Researcher: The target is RNA polymerase subunit sigma, or possibly one domain of it.
Target sequence: MEELVLDSGVRKIAIKNEDGDVITVLSINVADADTAERFGQVINKLERISENCEKEAAAWKKEHAQDEVDSDNVDVESVLQANRIRVKYLKQIAAEIDGLFGEDTVKNVYGDFAPDETALVEFVEKIIPVMNKLFGKRYEMTRKRYNSGRKGARA
Starting minibinder: SLSREQRRRLRRLERRLIPADVYLFASQYVPISEDDYEYFQSLARRDDEDFSLEDMLREFLRYLRDESGFSDDELDIVRRYFYFFSGLSSSDYR

Co-folded model of the target and the binder:
Amino acid sequence: MEELVLDSGVRKIAIKNEDGDVITVLSINVADADTAERFGQVINKLERISENCEKEAAAWKKEHAQDEVDSDNVDVESVLQANRIRVKYLKQIAAEIDGLFGEDTVKNVYGDFAPDETALVEFVEKIIPVMNKLFGKRYEMTRKRYNSGRKGARA
Amino acid sequence: SLSREQRRRLRRLERRLIPADVYLFASQYVPISEDDYEYFQSLARRDDEDFSLEDMLREFLRYLRDESGFSDDELDIVRRYFYFFSGLSSSDYR
Repeated sequence: MEELVLDSGVRKIAIKNEDGDVITVLSINVADADTAERFGQVINKLERISENCEKEAAAWKKEHAQDEVDSDNVDVESVLQANRIRVKYLKQIAAEIDGLFGEDTVKNVYGDFAPDETALVEFVEKIIPVMNKLFGKRYEMTRKRYNSGRKGARA
Repeated sequence: SLSREQRRRLRRLERRLIPADVYLFASQYVPISEDDYEYFQSLARRDDEDFSLEDMLREFLRYLRDESGFSDDELDIVRRYFYFFSGLSSSDYR
């Protein structure tokens, strides 16, 4: 009986807490071209979100300009509006992460509390090398098969 | 295996939201101008490997004191918001 074992391209990434317990396992298909495209664009998309945040902060401040600033008498509604702007962009960053690994990825990693900018950027910083390794291993395997079939090529 | 360009972009990404957050919140208590904000944004966009988040804060506080005339109390408010949004803390206030 003939058997054929195929590599689906699915890879698993264990996410651990500070104690070393696995809190969730991410799945990604390194053979999926759409996944590779989304991964290749992640930094570009986060940069665009950050740029939009920068612009909205400036615009909001112009609309709420004060001739006199009193640190002892803070307008609570203005603070809540500023927080709403910040939360909007945190949610957009979280949505880009969820787009890479599937719905609820950020929730599964961070649980019931909303992560801040530092946490979300840390996740991206740590995940990129892992993703590069997973895609790189598949690329090297494909490149070796391709190059072994092409002989004698010289510039 | 993080490329040098990816590392620089991620460092800038880590830093880019801090000026906006500080401007949104601290400017309700102290008079951070649009020119001050633009300078702060330029600090966040530096990609020098040796320019840390602490260097970024130190340089902005120096700028606010020397170029914008901020008092010690005003600088303290900016410092507190910077610590809050960046996760950076002084060795004395962990």
All structures and outcomes here are computed, so any change in binding is a model's prediction and not a measurement. The first mutation is D21N, in the binder's first helix. What does it do?

Modeller: Predicted affinity rises sharply, and D21N joins the working design. In the starting design, the binder's Asp21 forms a salt bridge with the target's Arg86 but also sits close to the target's Glu117, which carries the same negative charge. Asn21 gives up the salt bridge, still packs against Arg86 and hydrogen-bonds to Glu117. Relief of the repulsion probably explains much of the gain. Elsewhere, the binder's Arg16 picks up a salt bridge with the target's Glu51.

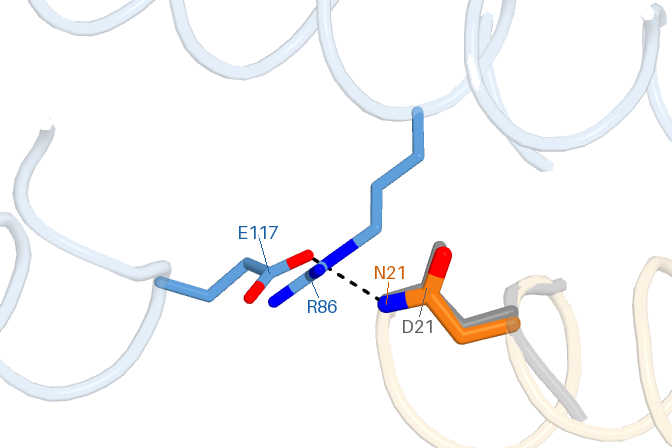
Close-up of D21N, with the old side chain gray, the new one orange and the target's Arg86 and Glu117 blue. The close-ups each come from a single predicted structure, whose polar contacts are dashed; a bond that most other predictions lack is treated as absent in the text.

Researcher: Next is L13T, also in the first helix. Can a smaller, more polar side chain do the job there?

Modeller: Binding is predicted to weaken greatly, so the working design keeps Leu13. That leucine packs against the target's Leu46. With Thr13, the model no longer settles on a reliable placement for the binder, so there are no new contacts to interpret. A likely reason is that threonine offers too little greasy surface to replace leucine beside Leu46.

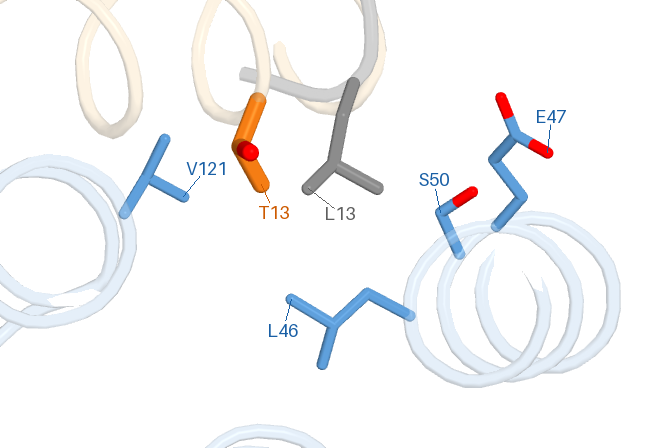
Close-up of L13T, the variant laid onto the earlier design's pose, with the target's Leu46, Glu47, Ser50 and Val121.

Researcher: L53D is in the third helix, where the binder's Leu53 has no steady contact with the target. Does the mutation matter?

Modeller: Very much: predicted affinity falls steeply, and Leu53 stays. Again the model finds no dependable binding pose. Since Leu53 does not touch the target, the damage is probably indirect. Leucine may help hold the binder's own helices together, a role poorly suited to a charged aspartate.

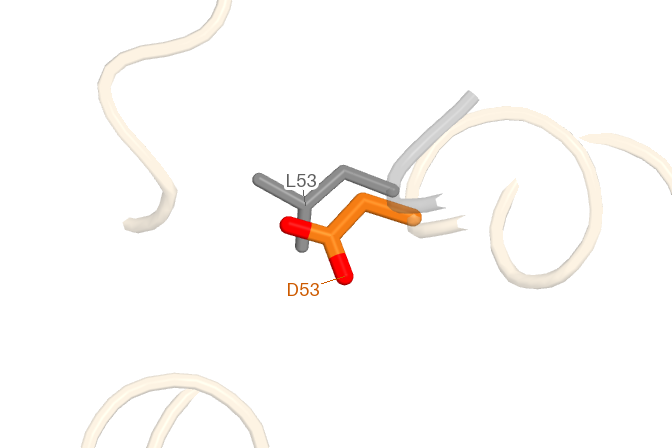
Close-up of L53D, the variant laid onto the earlier design's pose, with no target residue close enough to be drawn.

Researcher: L10M swaps one hydrophobic side chain for another in the first helix. Is that a gentle change?

Modeller: Not according to the model. The modelled interface deteriorates badly, and L10M is dropped. Leu10 packs against the target's Ile43 and Glu125, whereas Met10 appears in a different binding pose, against Ile49 and Glu117. Both side chains are hydrophobic, so polarity cannot explain the loss. The contacts show that the binder has moved, but not why.

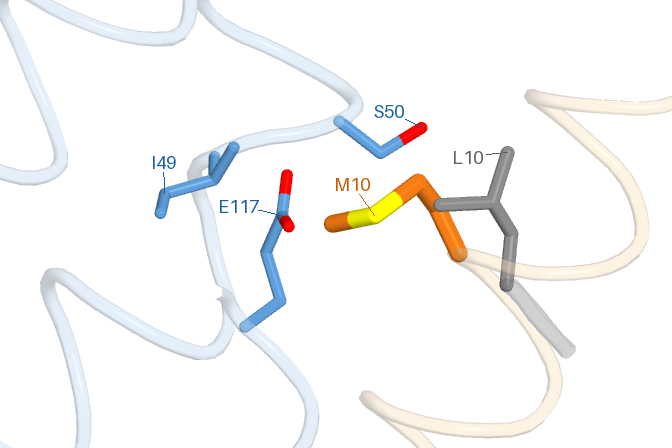
Close-up of L10M, the old binder laid onto the new pose, with the target's Ile49, Ser50 and Glu117.

Researcher: Y23F removes only a hydroxyl group from a first-helix tyrosine. What happens?

Modeller: Predicted affinity drops by a large margin, and Tyr23 remains. In the working design it packs against the target's Ala57, Ala58 and Lys61. With Phe23, the model has no trustworthy pose to offer. The ring is still there, so the lost hydroxyl may matter, but no hydrogen bond from it to the target is seen beforehand. The contacts leave this result unexplained.

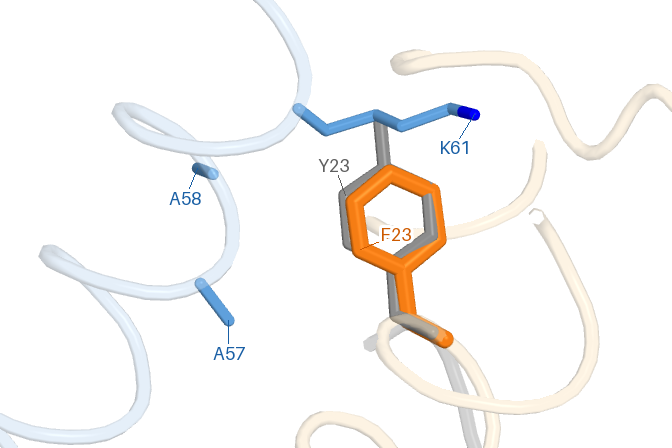
Close-up of Y23F, the variant laid onto the earlier design's pose, with the target's Ala57, Ala58 and Lys61.

Researcher: Y29M is near the end of the same helix. Does an aromatic ring matter there?

Modeller: Apparently not much, since predicted affinity is essentially unchanged. The working design stays as it is. Tyr29 packs against the target's Ser71 and Val74, while Met29 keeps only Ser71. In the same model, the binder's Glu14 packs against Val121 and the Gln28 side chain hydrogen-bonds to the backbone of Val79, but Ser27 loses a hydrogen bond to Lys61. These small gains and losses may roughly cancel.

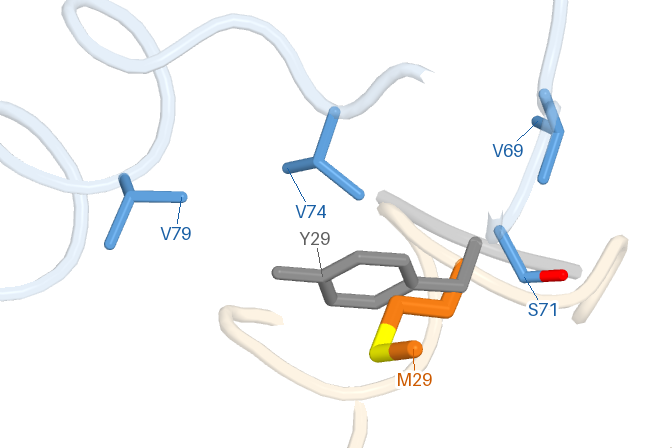
Close-up of Y29M, with the target's Val69, Ser71, Val74 and Val79.

Researcher: Now three mutations together: E14L + F25Q + F85Y. The first two are in the first helix and the third is in the fourth. How does that design fare?

Modeller: It is predicted to weaken binding severely, and none of the three is kept. Glu14 only grazes the target's Thr118 and Val121, while Leu14 packs against Glu117 and Val121. Phe25 gives up Ala82, Asn83 and Arg86, and the Gln25 side chain hydrogen-bonds to the backbone of Val79 instead. Tyr85 still packs against Arg86, as Phe85 does. Meanwhile the binder's Tyr23 loses Ala57, Ser27 loses its packing on Lys61 and Tyr29 loses Ser71. That lost packing may contribute, but the blame cannot be pinned on any one mutation.

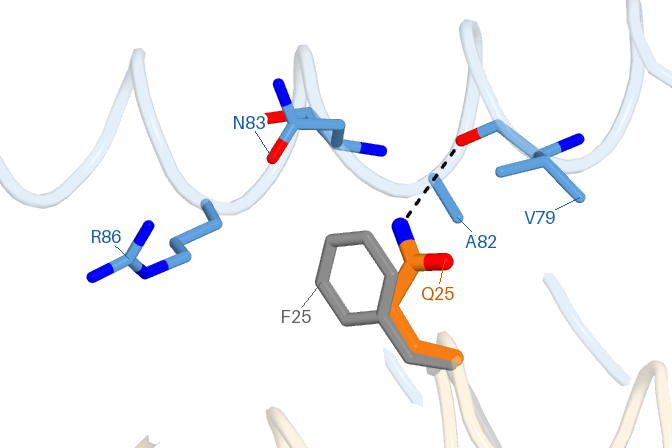
Close-up of F25Q from the triple mutant, with the target's Val79, Ala82, Asn83 and Arg86.

Researcher: What about S1I + P31Y + E34L, which covers the binder's first residue, a loop and the second helix?

Modeller: Predicted affinity falls heavily, and the working design is unchanged. The whole binder shifts. Ile1 finds a new site, packing against the target's Ser50, Cys53, Arg86, Tyr89 and Leu90, with a backbone hydrogen bond to Ser50. Tyr31 packs against Arg150. Leu34, however, cannot form the salt bridge that Glu34 makes with Lys62, and Arg16 loses its salt bridge with Glu51. Lost charge pairing may be part of the cost, though the three mutations cannot be separated.

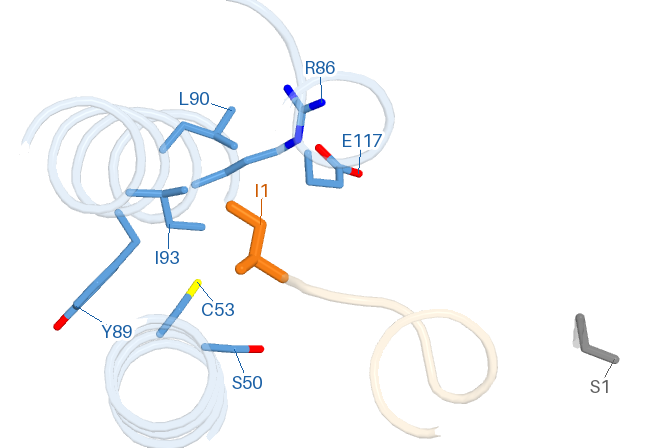
Close-up of S1I, the old binder laid onto the new pose, with target residues including Ser50, Cys53, Arg86, Tyr89 and Leu90.

Researcher: E14Q + N21R + Y23I changes three first-helix positions, including the earlier D21N site. Does it help?

Modeller: No, the modelled interface deteriorates markedly, and all three are set aside. The binder takes up a different pose. Gln14 now meets the target's Ile43 and Asn44, Arg21 leaves Arg86 and Glu117 for Ala36 and Phe135, and Ile23 packs against Tyr139. One plausible factor is that Arg21 would place a second positive charge beside Arg86 in the old pose. The design does not show how much each mutation contributes.

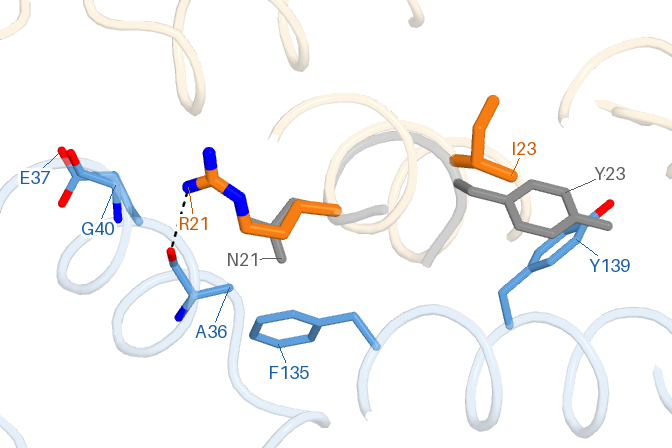
Close-up of N21R and Y23I, the old binder laid onto the new pose, with the target's Ala36, Glu37, Gly40, Phe135 and Tyr139.

Researcher: E14L + P19V + F25Q brings back two earlier mutations, this time with P19V and without F85Y. What is the result?

Modeller: Predicted affinity climbs by a large margin, and all three mutations enter the working design alongside D21N. Leu14 packs against the target's Glu117, Thr118 and Val121, where a greasy side chain plausibly suits Val121 better than a charged one. The Gln25 side chain again trades Phe25's packing for a hydrogen bond to the backbone of Val79. Residue 19 has no steady target contact before or after. The binder's Arg7 also gains a salt bridge with Glu125. The earlier triple shows that E14L and F25Q do not guarantee a gain, and it remains open whether P19V helps or F85Y harms.

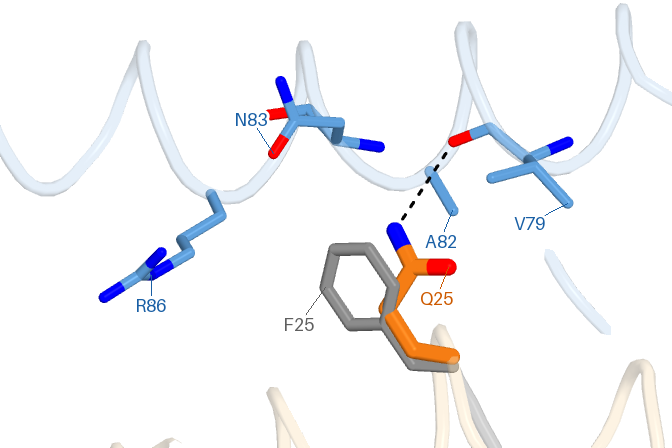
Close-up of F25Q in the design with E14L and P19V, with the target's Val79, Ala82, Asn83 and Arg86.

Researcher: On that background, consider L17M + Y29F + D92K: two first-helix changes and one near the binder's end.

Modeller: Predicted affinity barely moves, so these are not carried forward. Met17 keeps Leu17's packing on the target's Ser50, Cys53 and Glu117 and adds Ile93. Phe29 keeps Ser71 and Val74. Asp92 lies near the like-charged Glu122, while Lys92 makes no steady contact. The preserved packing at 17 and 29 fits the flat result, and removing the repulsion at 92 brings no visible benefit in this combination.

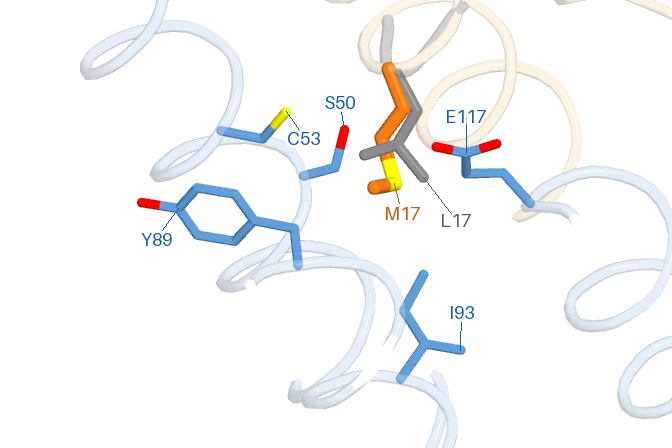
Close-up of L17M, with the target's Ser50, Cys53, Tyr89, Ile93 and Glu117.

Researcher: S90R puts a positive charge in the loop near the binder's end. Does the target respond?

Modeller: Hardly. Predicted binding stays about level, and Ser90 is retained. Neither Ser90 nor Arg90 makes a steady contact with the target, which probably explains why the added charge counts for little.

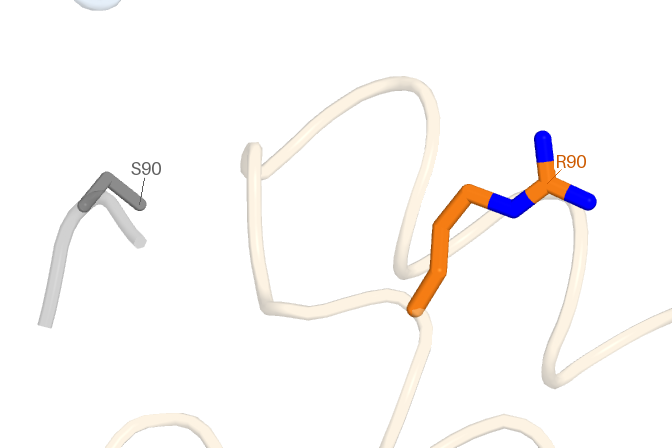
Close-up of S90R, the old binder laid onto the new pose, with no target residue close enough to be drawn.

Researcher: Q28L replaces a polar first-helix side chain with a greasy one. Which does the model prefer?

Modeller: Neither, clearly: the predicted change is negligible, and Gln28 stays. Its side chain hydrogen-bonds to the backbone of the target's Ser78 and Val79 and packs against both. Leu28 loses the hydrogen bonds but keeps that packing and adds Trp60 and Val74. Extra hydrophobic contact probably offsets the lost polar ones.

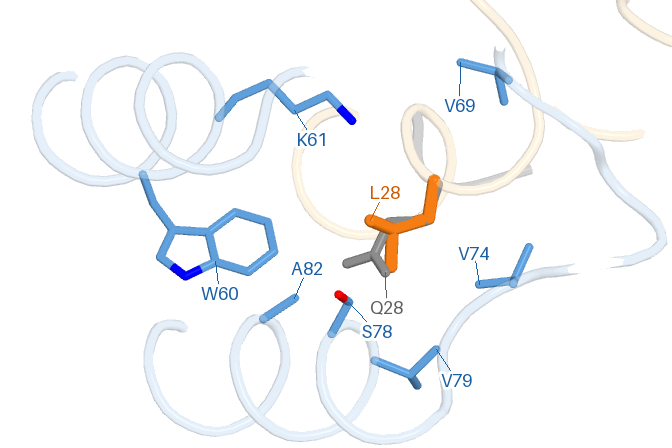
Close-up of Q28L, with target residues including Trp60, Val74, Ser78 and Val79.

Researcher: L14T + R16I + A20Q alters three positions along the first helix, including the new Leu14. What follows?

Modeller: Binding is predicted to weaken, plainly though not drastically, so the working design keeps its residues. Thr14 holds on to the target's Thr118 but loses Glu117 and Val121. Ile16 cannot make Arg16's salt bridge with Glu54 and only brushes Ser50. Gln20 does gain hydrogen bonds to Ser50 while still packing on Cys53. The lost charge pairing at 16 is a reasonable suspect, but the three effects are not isolated.

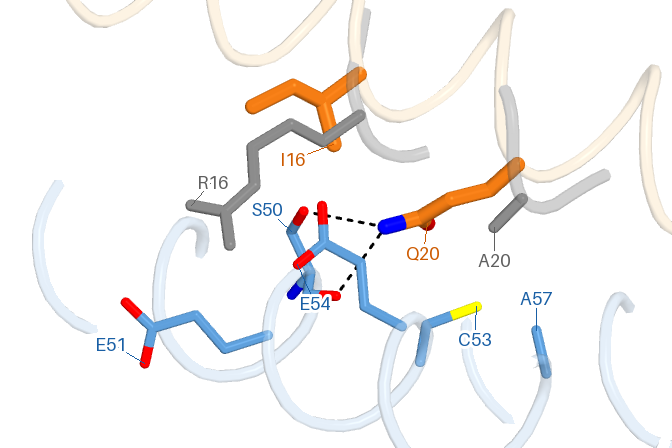
Close-up of R16I and A20Q, with the target's Ser50, Glu51, Cys53, Glu54 and Ala57.

Researcher: L13M + L24M + F85I revisits position 13 with a larger hydrophobic residue than threonine. Is that tolerated?

Modeller: It seems so, as predicted affinity holds steady, though the mutations are not adopted. Met13 still packs against the target's Leu46 and Glu47. Met24 keeps Ala57, Trp60 and Ile85 but loses Ala82, and Ile85 of the binder still packs against the target's Arg86. Retained hydrophobic character probably explains the tolerance, even though Arg7's salt bridge with Glu125 disappears.

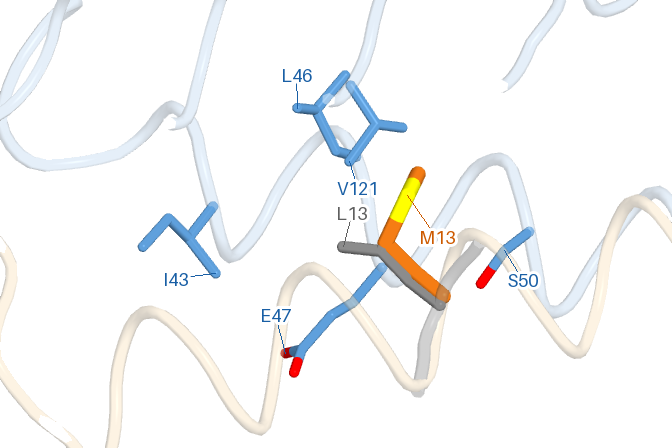
Close-up of L13M, with the target's Ile43, Leu46, Glu47, Ser50 and Val121.

Researcher: And L24M + Q25L + S90A, which makes position 25 hydrophobic again?

Modeller: There is no meaningful predicted change, and the working design stands. Met24 behaves as before. Leu25 packs against the target's Ala82 but loses Gln25's hydrogen bond to the backbone of Val79, and the neighboring Gln28 loses its own hydrogen bonds to the backbone of Ser78 and Val79. Ala90, like Ser90, makes no steady contact. Greasy packing may compensate for the lost polar contacts.

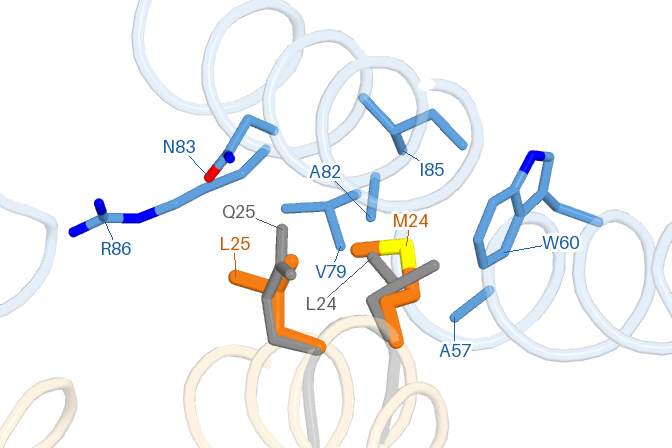
Close-up of L24M and Q25L, with target residues including Ala57, Trp60, Val79, Ala82 and Ile85.

Researcher: Which design is the overall best, then?

Modeller: The one carrying E14L, P19V, D21N and F25Q. Its predicted affinity is far above that of the starting design, and its modelled interface is confident.
Best design: SLSREQRRRLRRLLRRLIVANVYLQASQYVPISEDDYEYFQSLARRDDEDFSLEDMLREFLRYLRDESGFSDDELDIVRRYFYFFSGLSSSDYR

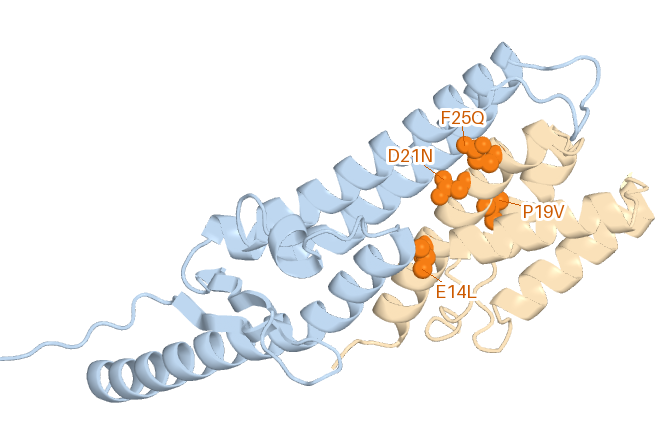
The whole final complex, with the target pale blue, the binder pale orange and the side chains that differ from the start shown as orange spheres.

Researcher: What does this target want from a binder?

Modeller: The predictions favor a first helix that carries most of the interface, with a hydrophobic stripe flanked by selected polar and charged residues. Position 13 needs a sizeable hydrophobic side chain: methionine is tolerated in combination, threonine is not. Position 10 favors leucine specifically, and position 23 favors tyrosine, for reasons the contacts do not settle. Leucine at 14 looks suitable beside the target's Val121, but its support comes from combined mutations.

At 21, neutral asparagine suits a site between the target's Arg86 and Glu117; aspartate does worse, and arginine fails in a combination. Arg16 facing Glu54 and Glu34 facing Lys62 look worth keeping, though neither was tested alone. Positions 17, 24, 28 and 29 accept the similar-sized or hydrophobic substitutes tried, and 25 accepts glutamine or leucine on the improved background. Position 90 is indifferent to the changes tried.

The main things to avoid are like charges facing each other at 21, a small polar residue at 13 and a charge at 53, which seems to matter without touching the target. Even a conservative swap deserves caution at 10 or 23.